Fitting a helical minibinder to ribosome-binding factor A

A protein surface that mixes exposed hydrocarbon, backbone polar groups and charges poses a problem of matching. A partner must cover the greasy parts while repaying each polar group for the water it displaces. Here that surface belongs to ribosome-binding factor A from Chlamydiota, and the partner is a helical minibinder of 65 residues. Every structure and binding effect described is computed, and none is measured.

Target sequence: MQRKRIKRLNSLLKEVLADVVMKEVKDPRLAPLVTVTNVNISNDLHHAKVYVSIIGNDKEKRETLEALESGAGFIAISASKKVTMRYFPALIFKLDTTVEEQMKVDSLIEKIHREDEKRQTDNHS

Starting binder: ESLAERRKELMLLRMRERGMSDAAIEYVIDTFDELEARSDELTDTQKIVELNAAYRAARAADEAQ

Predicted starting complex, target first:
């Protein structure tokens, strides 16, 4: 059961984890931009799913997830210093599939437009 | 030192560490700047999707060289 506290914790963790991943994780496998898009803590507060979007090719996205998972303990310790929780949840990193689906659709649409294109662009500038 | 500027610095560092050409890095950074300038028109997801397309194109161009 989700409560107001769960919603507030998700929002707080999203901000704190985004900061830690950006500023404190130094793994060379990280893609150039990694964004925390959503956090979903379990009702018992023992686990949190951390959804990320990653710019890169498939290999870079896979390697970035591996780096985040290998550093999950460090990330949790660093984040725990920035929040007041009796027990900090274990972190599970996931690729944000909604963002990934958007990337695939936009790429396909752009390819189609480019082939028929250039004479028909009708954007307001 | 805004969040956008910190992200840009980090992106630049990581792209250099990956051995990307100066031209490719400049293209991605210019795209990032253009998207940030349009933040009142674009969602965070739209910016991420567009930047990813630019990054993949820049990487593909470098690898073809």
């Amino acid at each position: 059961m989700q409560r107001k506290r769960i919603k507030r914790l998700n929002s707080l963790l999203k901000e704190v984890l985004a900061d830690v991943v950006m500023k404190e994780v130094k793994d060379p496998r990280l893609a150039p931009l990694v964004t925390v898009t959503n956090v979903n803590i379990s009702n018992d507060l023992h686990h949190a799913k951390v959804y990320v979007s990653i710019i890169g090719n498939d290999k870079e996205k896979r390697e970035t997830l591996e780096a985040l998972e290998s550093g999950a303990g460090f990330i949790a310790i660093s984040a725990s210093k920035k929040v007041t929780m009796r027990y900090f949840p274990a972190l599970i990193f996931k690729l944000d599939t909604t963002v990934e689906e958007q990337m695939k659709v936009d790429s396909l649409i752009e390819k189609i437009h480019r082939e028929d294109e250039k004479r028909q662009t009708d954007n307001h500038s | 030192e805004s969040l956008a500027e910190r992200r840009k610095e980090l992106m630049l560092l990581r792209m250099r560490e990956r051995g990307m050409s100066d031209a490719a890095i400049e293209y991605v950074i210019d795209t990032f700047d253009e998207l940030e300038a349009r933040s009142d028109e674009l969602t965070d997801t739209q910016k991420i999707v567009e930047l990813n397309a630019a990054y993949r194109a820049a990487r593909a161009a470098d690898e073809a060289q």

The binder's first helix lies along target M22, K23 and the loop from L30 to L33. Its third helix faces target I55, G56, E60 and the helix bearing M103 and D106. Mutations always refer to the binder, and each variant is made from the running best, initially the starting design.

If R6→Y + I48→S is engineered into this binder, the target is predicted to find it a looser partner. Y6 removes a positive charge beside target K23 and adds contact with M22. S48 hydrogen-bonds to target S53 but gives up isoleucine's packing on T35 and S53, which may be a poor exchange.

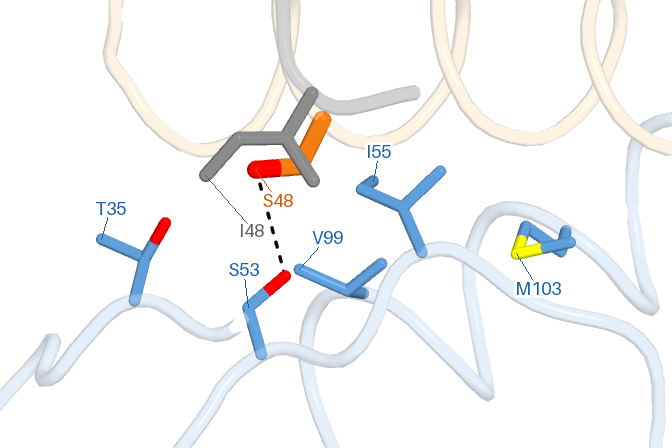
I48→S near target T35, S53 and I55, with the old side chain gray, the new one orange and target residues blue. Dashes in these pictures mark polar contacts in a single prediction; the discussion ignores those that don't recur across predictions.

My read on R18→P + I48→E + L51→R is a large loss in predicted affinity. No reliable pose emerges, so only the old contacts offer clues. Proline cannot replace R18's bonds to target L30 and E60 and tends to disrupt helices, while charges replace two nonpolar packing residues.

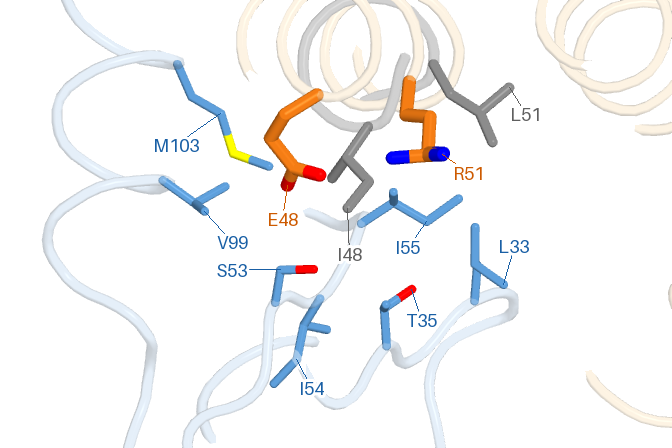
I48→E + L51→R overlaid on the earlier pose, near target T35, S53 and I55.

Set against the running best, V49→R + L51→M + N52→Y is expected to bind far more weakly. R49 pairs with target D106 and Y52 bonds to E100, but the bond to the G56 backbone disappears and residue 51 moves from target I55 to L33. The first helix also loses contacts with target M22, P32 and L33, suggesting that the new polar pairs come with a poorer overall fit.

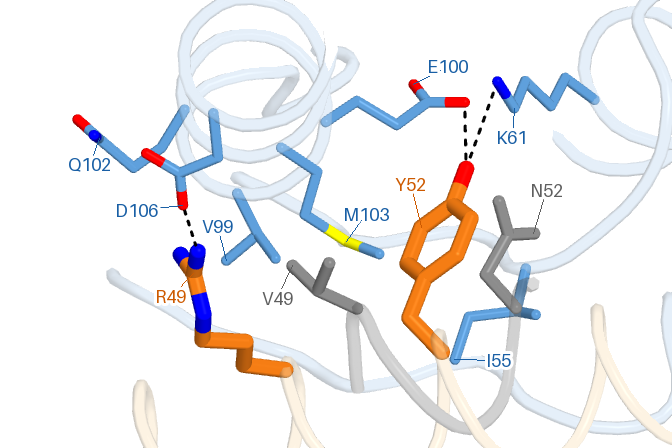
N52→Y + V49→R near target E100, M103 and D106.

The predicted affinity class for R6→K + R7→H + R59→M is severely compromised. The complex cannot be placed with confidence. R7 had rested on target L33, and methionine cannot keep R59's salt bridge to target E60, but the cost of each mutation is unknown.

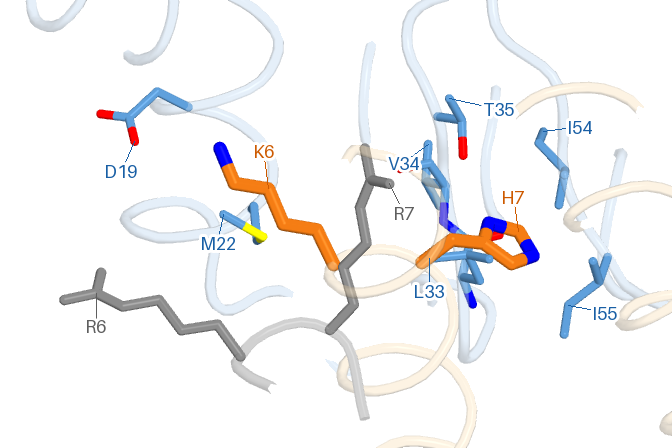
R7→H + R6→K overlaid on the earlier pose, near target M22 and L33.

It seems that R18→Y + V49→L + Y55→F is highly unfavorable to modelled binding. The pose is uncertain. Binder R18 and Y55 both bond to target E60 in the running best, and this variant removes the charge of one and the hydroxyl of the other, plausibly leaving that carboxylate poorly served.

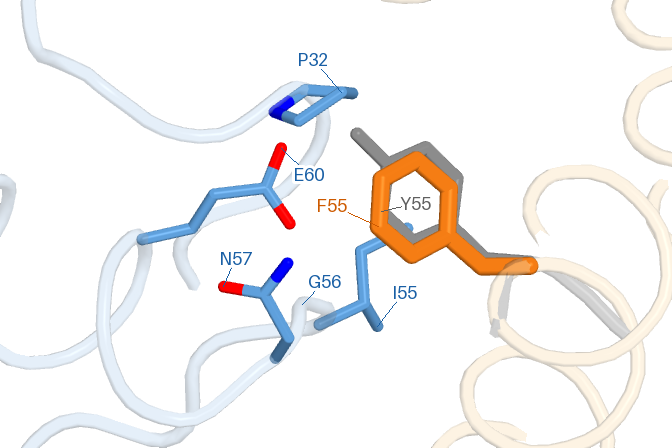
Y55→F overlaid on the earlier pose, near target P32, I55 and E60.

Per the model, binding after M11→Y + R18→Y moves sharply downward. Y18 hydrogen-bonds to target E60, but without arginine's salt bridge or its bond to the L30 backbone. Y11 leaves target P32 for M22 and T35, while binder L3 and R7 lose their packing, so the rings appear to shift the helix.

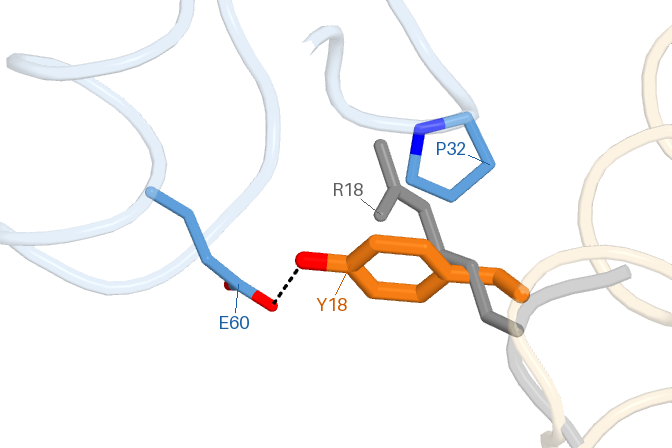
R18→Y near target P32 and E60, with the old binder overlaid on the new pose.

With L3→V + R6→Y + N52→L built in, the target is predicted to find an essentially unchanged partner. V3 only grazes target M22, which Y6 now covers, and L52 packs on target G56 instead of bonding to it. Gains and losses may cancel. R6→Y is tolerated here, which casts suspicion on I48→S in the first variant. The starting design remains the running best.

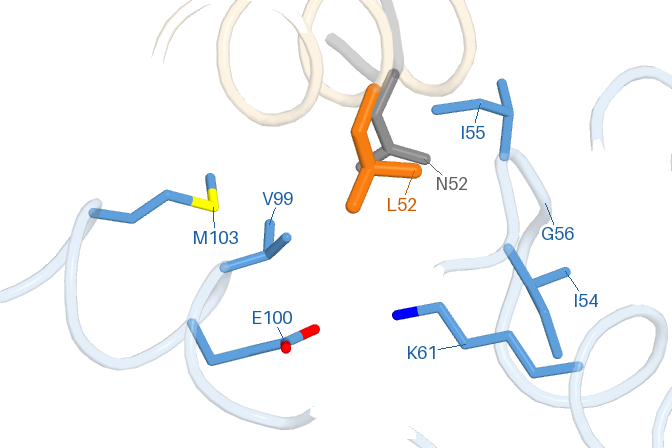
N52→L near target I55, G56 and M103.

For M11→I + D30→N + Y55→F, my read of the prediction is a steep loss in affinity. No dependable pose is found. Binder D30 had no steady target contact, so likelier causes are a branched side chain where M11 lay over target P32 and L33, or the missing hydroxyl beside target E60.

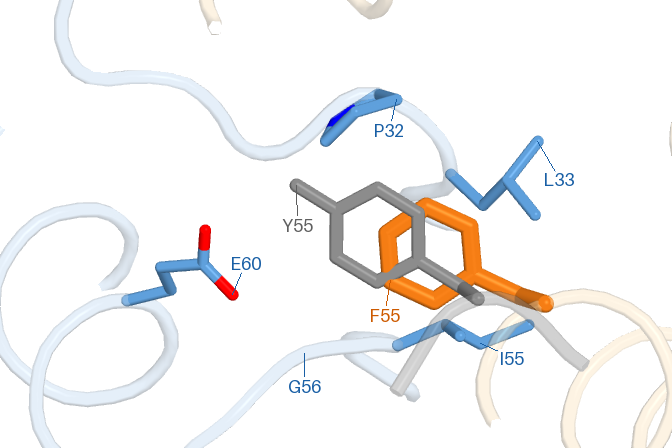
Y55→F near target P32, I55 and E60.

So, R7→A + Y55→R versus the running best: the variant is computed to bind much more weakly. Its placement is unresolved. Alanine shortens the chain that reached target L33, and arginine, though it could pair with target E60, lacks the ring that Y55 lays against P32, I55 and G56.

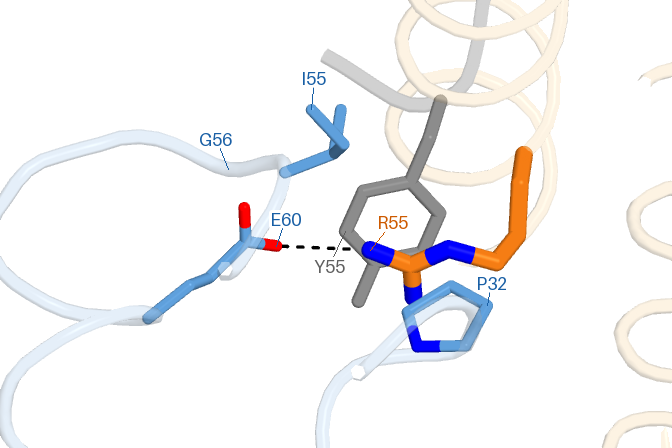
Y55→R near target P32, G56 and E60.

The predicted affinity class for L3→E + I48→L + N52→Q is improved. E3 still touches target M22, while L48 moves from target T35 and S53 to the more hydrophobic I55 and V99. Q52, a methylene longer than asparagine, keeps the bond to target G56 and also reaches V99. Better burial of that valine is a reasonable explanation, though no mutation is isolated. This variant becomes the running best.

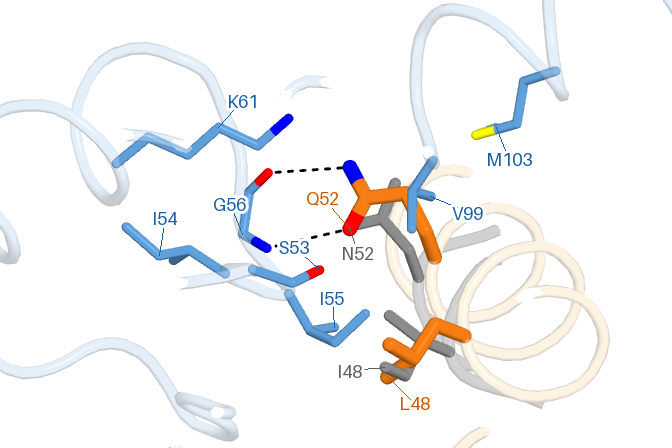
N52→Q + I48→L near target I55, G56 and V99.

Placed in the running best, M11→I + R14→Y seems strongly unfavorable to predicted binding. No trustworthy pose results. Both original residues grip the target loop around P32, and tyrosine probably cannot reproduce R14's bond to the A31 backbone.

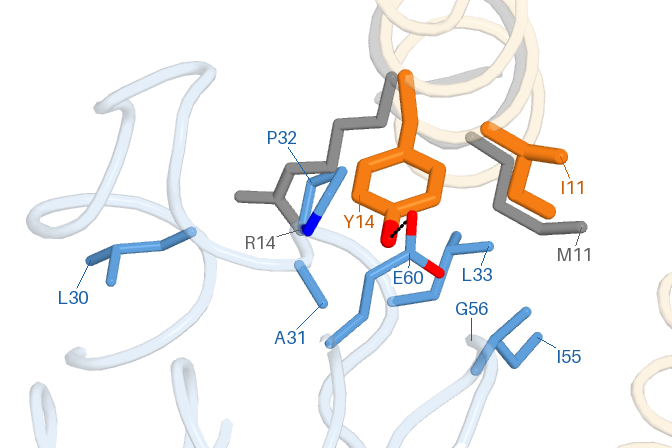
R14→Y + M11→I near target A31, P32 and L33.

According to the model, binding after T45→L + A53→K moves upward. The old residues only brushed the target. L45 now packs on target T98 and V99, and K53 lays its hydrocarbon stem on M103 while forming a salt bridge with D106. The pair apparently widens the interface, and both mutations are carried forward.

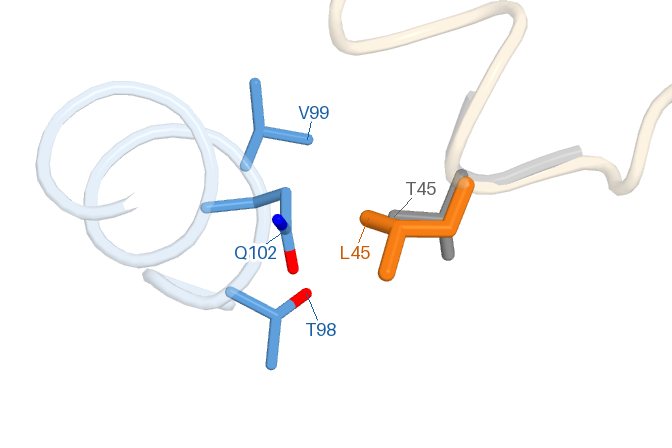
T45→L near target T98, V99 and Q102.

If E50→R + Q52→N is introduced, the target is expected to find a much looser partner. R50 removes a like charge near target D106 but makes no lasting contact. N52 bonds to the backbone of target I54 instead of G56, and binder K53 loses its packing on D106. Asparagine served in the starting design, so these changes explain the size of the drop only in part.

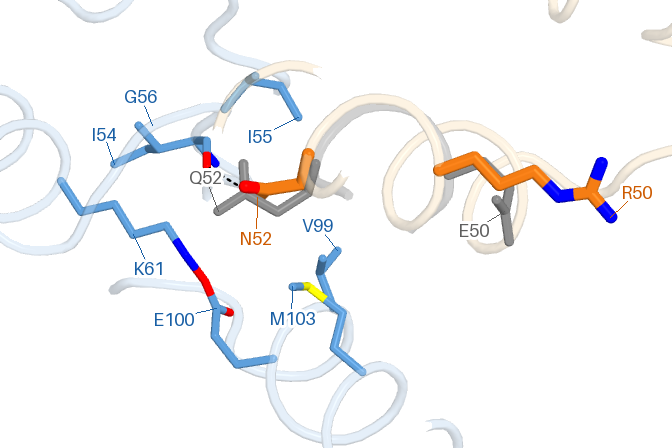
Q52→N + E50→R near target I54, G56 and M103.

My reading of R14→Y + Q52→N is a probable large loss in modelled affinity. Y14 abandons target L30, A31 and P32 for R29 and L33, and contacts rearrange along the first helix. N52 keeps its packing but loses the bond to target G56. Losing both backbone bonds may leave the binder poorly registered.

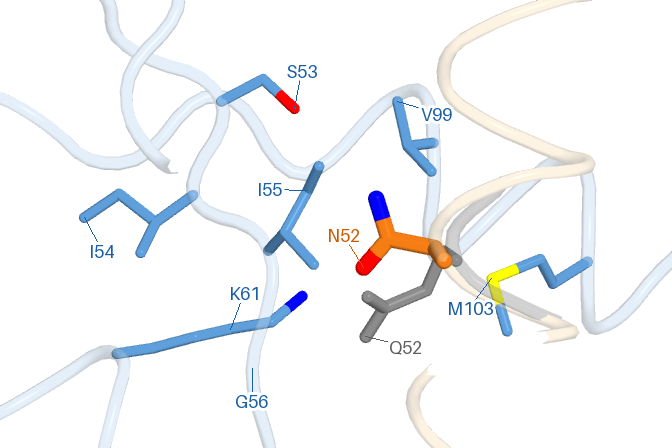
Q52→N near target I55, G56 and V99.

Compared with the running best, L10→R + R59→I is predicted to bind more weakly. R10 trades packing on target M22 for a position near the like-charged K26, and I59 forfeits the salt bridge to target E60. Either mismatch could account for the decline.

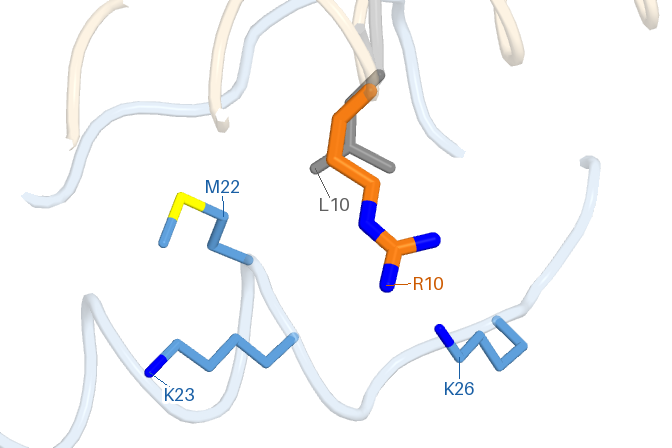
L10→R near target M22, K23 and K26.

For M11→N + L45→I, the computed affinity class is heavily compromised. I45 keeps leucine's contacts with target T98 and V99. The shorter, polar N11 loses target P32, and binder R6, R7 and R14 each shed some packing, which makes position 11 the likelier source.

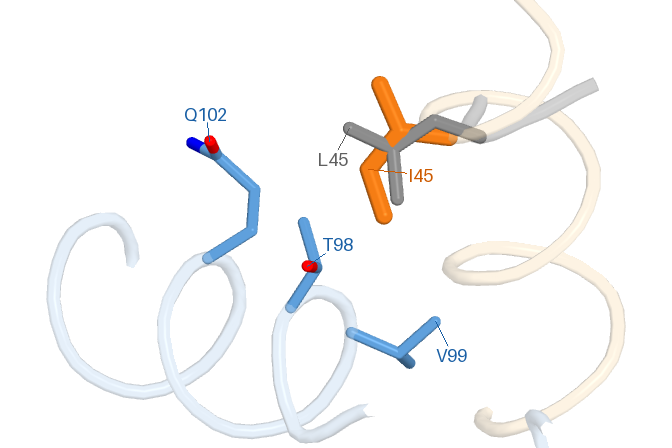
L45→I near target T98, V99 and Q102.

It appears that R6→H + L48→V is very unfavorable to predicted binding. H6 keeps target M22 but loses K23, and V48 keeps target V99 but loses I55. Binder R56 gains a salt bridge to target E100 while nearing the like-charged K61. Shorter reach may matter, although these modest changes hardly explain so large a fall.

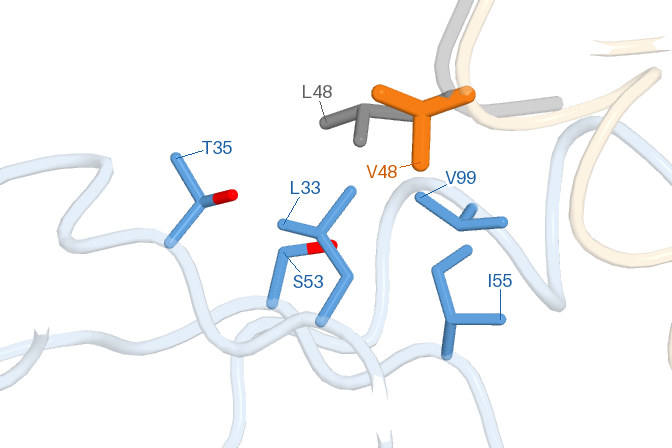
L48→V near target I55 and V99.

Per the model, R18→Y + L51→H sends binding far downward. The pose is again unreliable. The variant removes the arginine linking target L30 to E60 and puts a polar ring where leucine covered target I55.

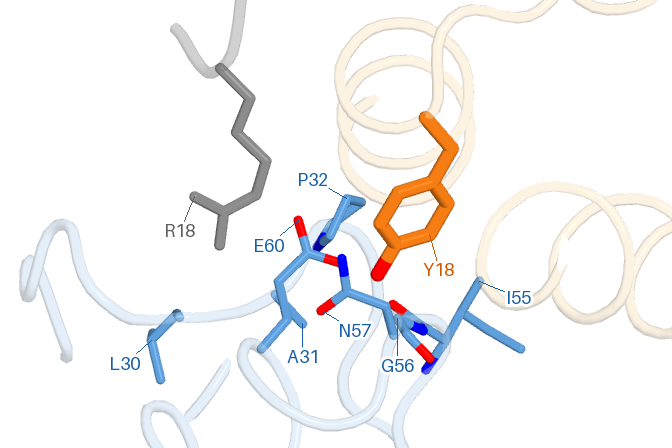
R18→Y overlaid on the earlier pose, near target L30, P32 and E60.

If E3→L + R56→M is engineered in, the target is predicted to find a tighter partner. In the running best, E3 only skims target M22 and R56 only skims M103. The restored L3 packs on M22 and M56 settles against target N57, so exchanging two marginal charges for nonpolar contacts plausibly helps. Both mutations are kept.

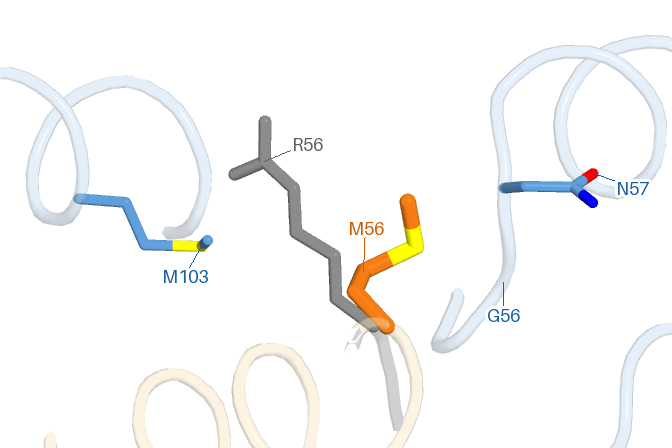
R56→M near target G56, N57 and M103.

This last variant is the best overall, with a confidently modelled interface and predicted binding far better than at the start. It differs from the starting design by T45→L + I48→L + N52→Q + A53→K + R56→M, all in the third helix.

Final binder: ESLAERRKELMLLRMRERGMSDAAIEYVIDTFDELEARSDELTDLQKLVELQKAYMAARAADEAQ

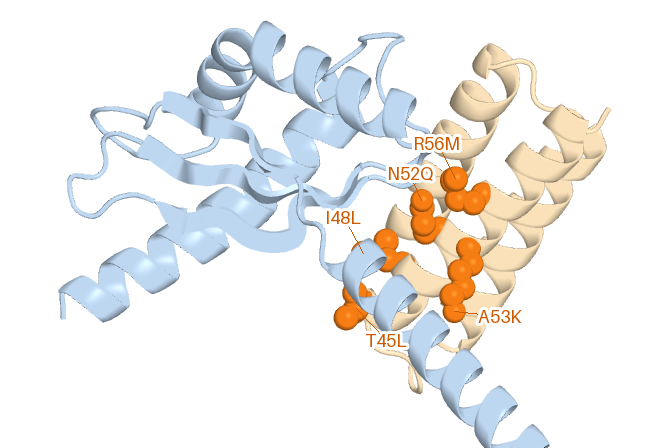
The final complex, with the target pale blue, the binder pale orange and side chains that differ from the start as orange spheres.

The predictions favor a binder that holds the target's L30 to L33 loop with M11, R14 and R18, combining flexible packing with hydrogen bonds to the backbone. They favor R18, Y55 and R59 around target E60, and leucines at binder positions 3 and 10 against target M22. On the third helix they favor L45, L48 and L51 over the patch of target V99 and I55, Q52 reaching the G56 backbone, K53 spanning M103 and D106, and M56 beside N57.

Because mutations came in groups, these preferences are inferred from combinations. The changes to avoid are tyrosine in place of the loop-binding arginines, replacement of M11 or Y55, small side chains at position 48, and charges where leucines cover target M22 or I55. A new hydrogen bond or salt bridge is not expected to pay when it displaces the packing around it.